Nanobody variants against a PilZ domain-containing protein from Brevibacillus

The surface this nanobody covers is a patch of strands and neighbouring helices on a PilZ domain-containing protein from Brevibacillus. It carries several arginines, along with glutamates and some small side chains.

Here is the target: MDVRYLERIAEDIATRATSIVLNNQTVPIRNISRNGAAVTVRTESVKGITRVSSLRLYDEAGGLIAERQADVPVSEGQRLEFRFNFVIREGVR

And here is the starting nanobody: EVQLVESGGGLVQAGGSLRLSCAASGFTFSSTDFDWYRQAPGKQRVVVASIDSDGSTDYSNSVKGRFTISRDNAKNTVYLQMNSLKPEDTAVYYCAALVPTKRRYQDEYWGQGTQVTVSS

Here is the predicted structure of the unmutated complex.
Amino acid sequence: MDVRYLERIAEDIATRATSIVLNNQTVPIRNISRNGAAVTVRTESVKGITRVSSLRLYDEAGGLIAERQADVPVSEGQRLEFRFNFVIREGVR
Amino acid sequence: EVQLVESGGGLVQAGGSLRLSCAASGFTFSSTDFDWYRQAPGKQRVVVASIDSDGSTDYSNSVKGRFTISRDNAKNTVYLQMNSLKPEDTAVYYCAALVPTKRRYQDEYWGQGTQVTVSS
């Protein structure tokens, strides 16, 4: 697939992405940015989270765009701004 | 053409200070959000400071209280004042611009980076 087409896919995702779910909690999106075929979703700061177990990004129709599993402890009382970064690439071995 | 040019890096002893500059052109500066990132050798690039178009700032815990991000819309320049520098601040520092689009996302552009080395 031509790299310019991967960039068009990233543009479409950056346009459609509407909500992000941290563990089981929807958190507000601060902004979404694109660099070529890379998309970054930044959350607003949240607190009261002691462990990050999953991140899920959804489109405007409730479709799952991307999911990432984690097992990361968060310091008690820490406010958390999350960055969910991914790169569109052709599936290869 | 979008350009971001970082400057002000160098070698400094621990406890010292540096001021980084990011000169921007090719887009409407006053409506653009900016980040400073750093990348230590063998590490991921991470954000250290952010400033939005209305002047609101945010900092990583590792630099809060030591670093100050600022902007001068008249000079189209973003600054990072780095005080009380530590050897762990050694990295290449990058300016990133988050330029508004007609859609709900921003276009992200990066400078070439400037090296900061803090010796003990």

Residues are numbered sequentially along each chain, not by an antibody scheme. The structures are computed rather than measured, and so is each change in binding, which reflects how a prediction model rates that variant's interface.

At the start, the binder's D35 in CDR1 forms salt bridges with the target's R42 and R83, and framework Y37 hydrogen-bonds to the same arginines. In CDR3, Y105 rests against the target's E11, A14, I32 and R34. The backbone of the binder's Q106 and E108 pairs with the target strand at I32 and R34, while D107 and E108 form salt bridges with the target's R34 and R42, respectively. We compare each trial with the best design so far, the parent, and every edit is on the binder.

Trial 1, D35W/D107E, is predicted to diminish binding. Tryptophan lies against the target's R42 but cannot replace the aspartate's salt bridges to R42 and R83, and the binder's L98 loses touch with R42. E107 still pairs with the target's R34, so the lost charge at 35 is the likelier cause.

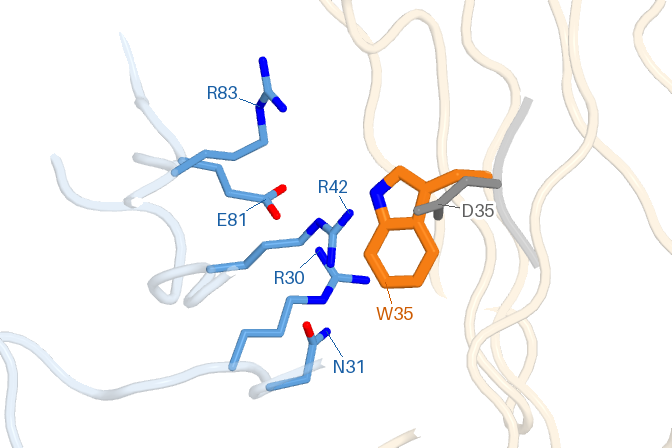
D35W near the target's R42 and R83, with the old side chain gray, the new one orange and target residues blue. Only one of the repeated predictions is pictured each time, with dashes for its possible hydrogen bonds; the description keeps to bonds found in a majority of the models.

With Y105V/D107Q in trial 2, predicted binding is about unchanged, and the parent stays. Valine trades the target's E11 and R34 for T15 and S33, while glutamine replaces the salt bridge to R34 with hydrogen bonds. These exchanges may roughly cancel.

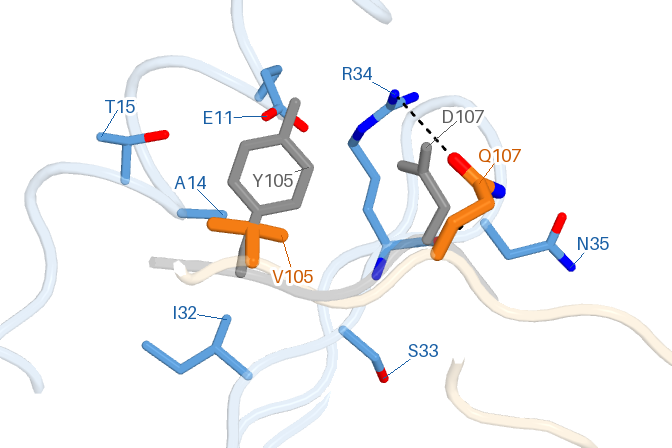
Y105V/D107Q beside the target's A14, T15, I32, S33 and R34.

Trial 3 makes Y105N/D107E, which is predicted to boost binding and becomes the parent. Asparagine gives up the ring's broad contact for a hydrogen bond to the backbone of the target's A14. Glutamate keeps the salt bridge to the target's R34, and the binder's Q106 gains contact with N31. The longer acid may reach its partner more comfortably, but the contacts do not clearly explain the gain.

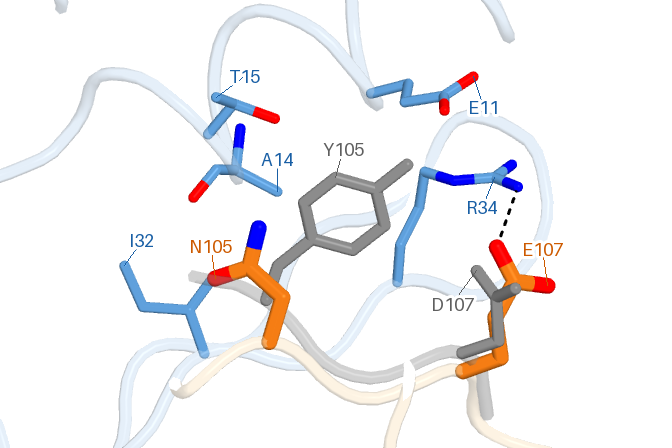
Y105N/D107E with the target's E11, A14 and R34.

In trial 4, D58T/E108R is predicted to diminish binding sharply. The model cannot place this variant reliably, so we have only the old contacts: D58 in CDR2 touches the target's L80, and E108 pairs with its R42. An arginine at 108 would face another positive charge, a plausible penalty, though D58T may contribute.

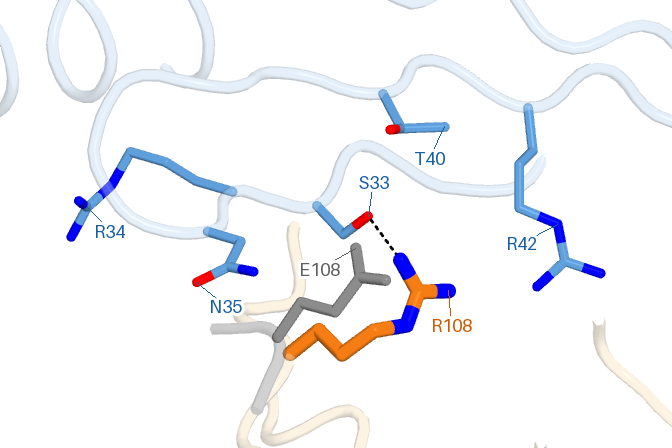
E108R near the target's S33, R34, N35 and R42.

Y59L/N105L, trial 5, is predicted to boost binding, and both edits carry forward. In CDR2, Y59 only grazes the target's Q78 and L80, whereas L59 hydrogen-bonds to Q78 through its backbone. L105 replaces the hydrogen bond to the target's A14 with nonpolar contact, which may suit alanine's methyl group. Either edit could be responsible.

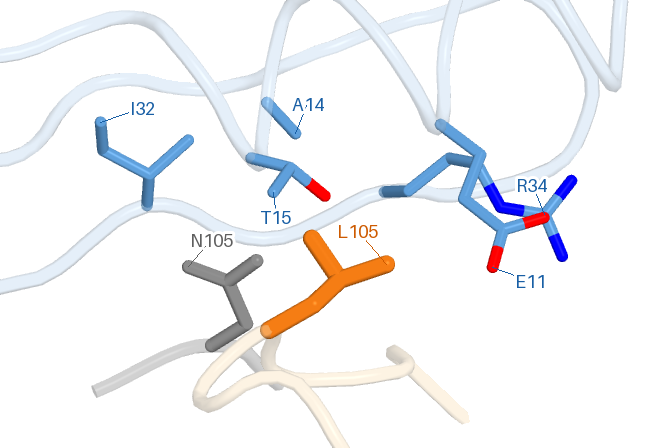
N105L beside the target's A14, T15 and I32.

Trial 6, L59Y/E107W, is predicted to diminish binding greatly, leaving no trustworthy arrangement of the complex. In the parent, L59 bonds to the target's Q78 and E107 pairs with its R34. Tryptophan removes that charge and adds bulk, which probably hurts, but the return to tyrosine may matter too.

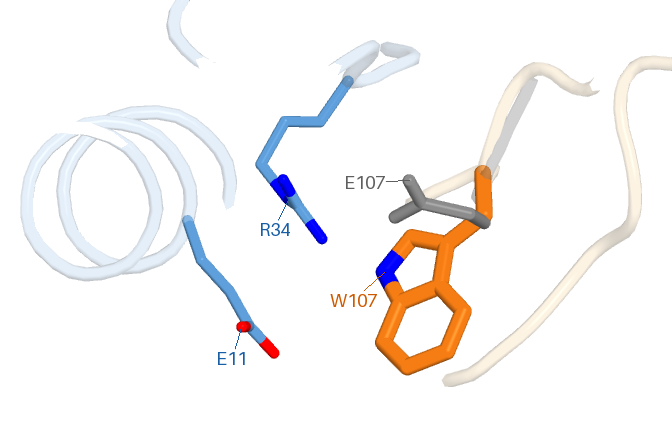
E107W with the target's E11 and R34.

For L59Q/L98G in trial 7, binding is predicted to hold about level, so neither edit is kept. Position 59 loses its bond to the target's Q78, and glycine at 98 in CDR3 gives up leucine's contact with R42. Meanwhile the binder's L105 picks up the target's I32. The lost contacts seem dispensable here, or else are offset.

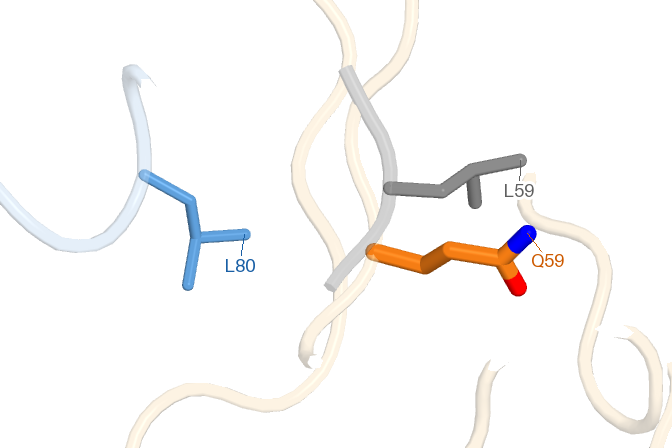
L59Q near the target's L80.

Trial 8 brings L98I/E108Y and is predicted to diminish binding severely. Both old side chains meet the target's R42, and the variant's placement is too uncertain to read new contacts. Since trial 7 tolerates losing L98, suspicion falls on exchanging the salt-bridging E108 for a bulky, neutral ring.

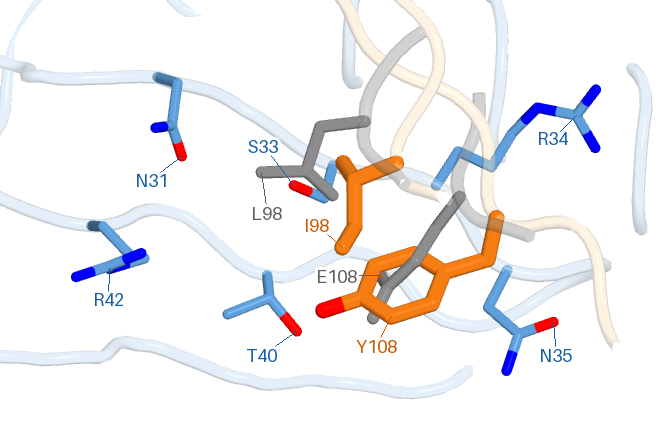
L98I/E108Y among the target's S33, R34, N35 and R42.

In trial 9, S56M/L105E is predicted to diminish binding by a wide margin, with no dependable model of the complex. The parent's S56 in CDR2 merely brushes the target's R79, while L105 sits on A14. Glutamate would put a charge on that nonpolar spot, near the target's acidic E11, although we cannot rule out the larger methionine as a cause.

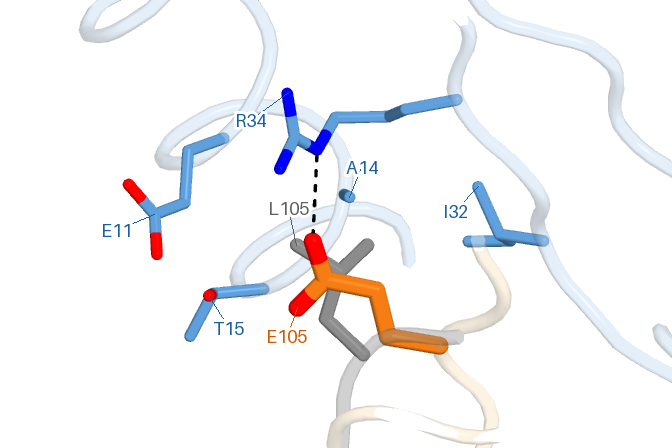
L105E beside the target's E11, A14 and I32.

D58E/L59I, trial 10, is predicted to diminish binding. By now the binder's D58 touches the target's R79 and L80 and forms a salt bridge with R79. Glutamate keeps all this and adds a hydrogen bond to the R79 backbone, while I59 retains the bond to the target's Q78. The contacts do not explain the decline.

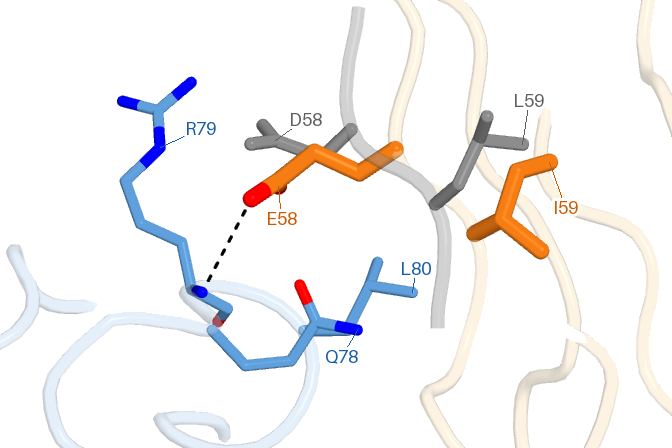
D58E/L59I with the target's Q78, R79 and L80.

Trial 11 combines L98G/L105Y and is predicted to boost binding, giving us a new parent. Where L105 touches only the target's A14, tyrosine spreads over E11, A14, T15 and R34 and hydrogen-bonds to E11. G98 loses the contact with the target's R42. The ring's wider coverage is the natural explanation, though glycine could also help the loop settle.

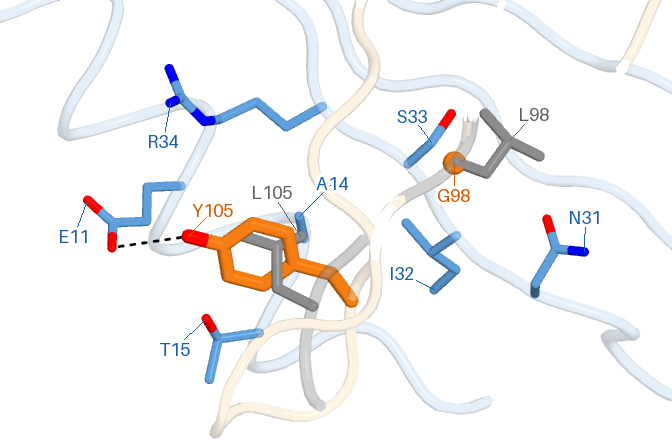
L98G/L105Y near the target's E11, A14, T15 and R34.

With D58T/Y105L, trial 12 is predicted to diminish binding steeply. Threonine loses the salt bridge to the target's R79, and leucine no longer reaches its E11 or R34. The nanobody shifts, and its L59 lets go of the target's Q78. Loosening CDR2 and CDR3 together may account for the size of the drop.

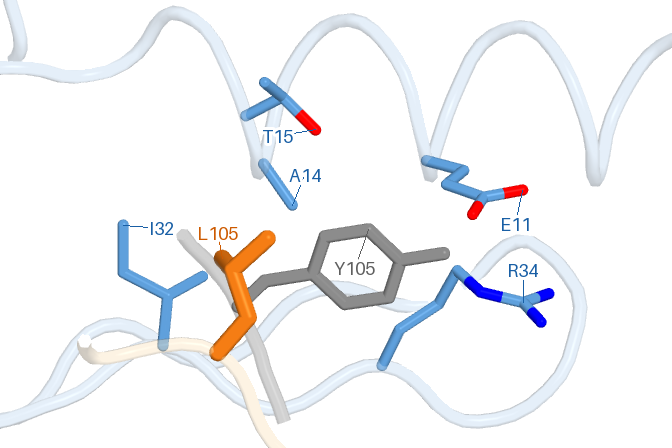
Y105L beside the target's E11, A14, T15, I32 and R34.

Trial 13, Q106M/E107W, is predicted to diminish binding heavily, and the model finds no convincing fit. The parent's Q106 lies against the target's N31 and S33 while its backbone pairs with that strand, and E107 holds the target's R34. As in trial 6, losing the acid is a plausible cause, but it does not change alone.

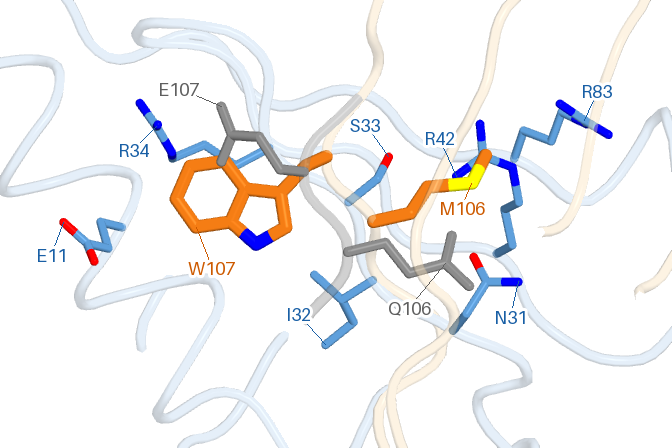
Q106M/E107W laid onto the parent's pose, with the target's N31, I32, S33 and R34.

In trial 14, L59Q/Q106W is predicted to diminish binding sharply. W106 keeps glutamine's contacts with the target strand, but Q59 loses the bond to Q78 and the nanobody moves. Its D35 and Y37 part from the target's R83, which now pairs with the binder's E108. Because trial 7 tolerates L59Q, the tryptophan's bulk may be driving the shift.

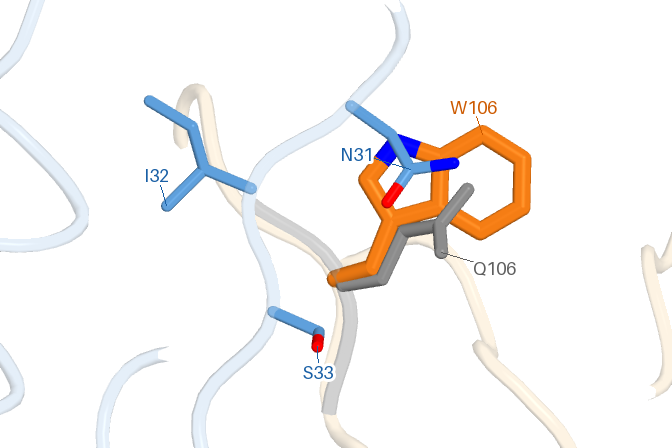
Q106W with the target's N31, I32 and S33.

Q106W/E107W, trial 15, is predicted to diminish binding greatly. No reliable geometry emerges, but large rings at both positions would plausibly crowd the segment that pairs with the target strand, and neither can form a salt bridge with the target's R34.

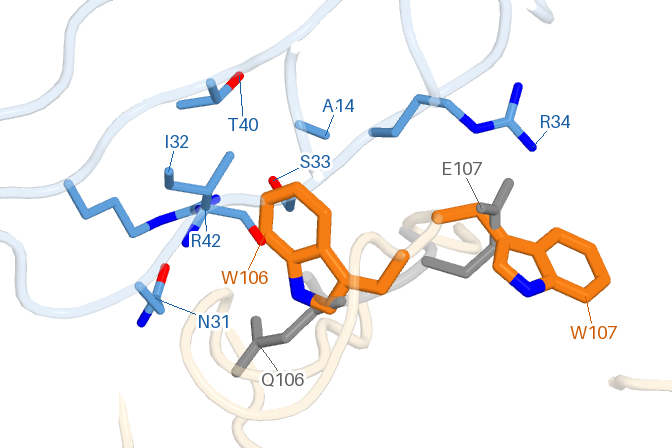
Q106W/E107W laid onto the parent's pose, near the target's N31, S33, R34 and R42.

Trial 16 makes Y105Q/Q106F and is predicted to diminish binding severely, with the nanobody's position left uncertain. The edits remove the ring that covers the target's E11, A14 and T15 and introduce one beside its N31 and S33. Both changes could be costly.

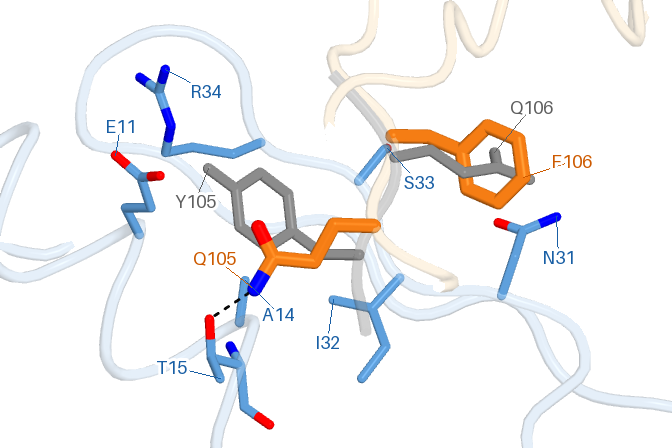
Y105Q/Q106F among the target's E11, A14, T15, N31 and S33.

The best design overall comes from trial 11. It differs from the start by Y59L/L98G/D107E, with tyrosine back at 105, and is predicted to bind far better, through a confidently modelled interface.

Here is its sequence: EVQLVESGGGLVQAGGSLRLSCAASGFTFSSTDFDWYRQAPGKQRVVVASIDSDGSTDLSNSVKGRFTISRDNAKNTVYLQMNSLKPEDTAVYYCAAGVPTKRRYQEEYWGQGTQVTVSS

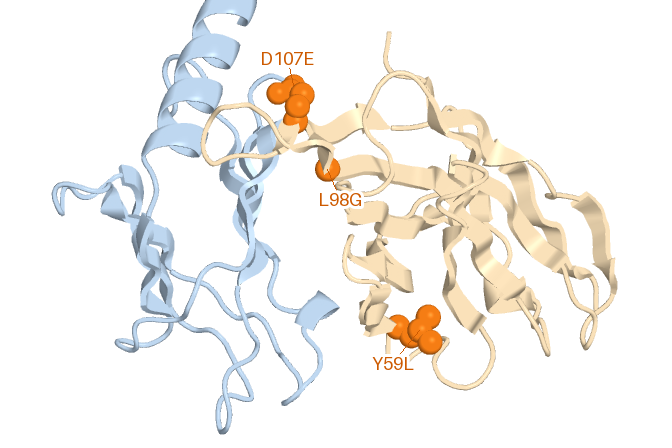
The whole final complex, with the target pale blue, the binder pale orange and the Y59L/L98G/D107E side chains as orange spheres.

So what does this target want? The predictions favor acids facing its arginines: the binder's D35 against R42 and R83, D58 against R79, E107 against R34 and E108 against R42. They favor a CDR3 backbone paired with the target strand at I32 and R34, with glutamine at binder position 106 and, in the final setting, tyrosine at 105 covering the target's E11, A14 and T15. Leucine at 59 accompanies a backbone bond to the target's Q78, and 98 can do without a side chain.

The predictions disfavor large hydrophobic residues at binder positions 106 and 107, replacing the acids at 35 or 108, threonine or even glutamate at 58, and glutamate or glutamine at 105. Because the edits come in pairs, each of these single-position preferences remains an inference.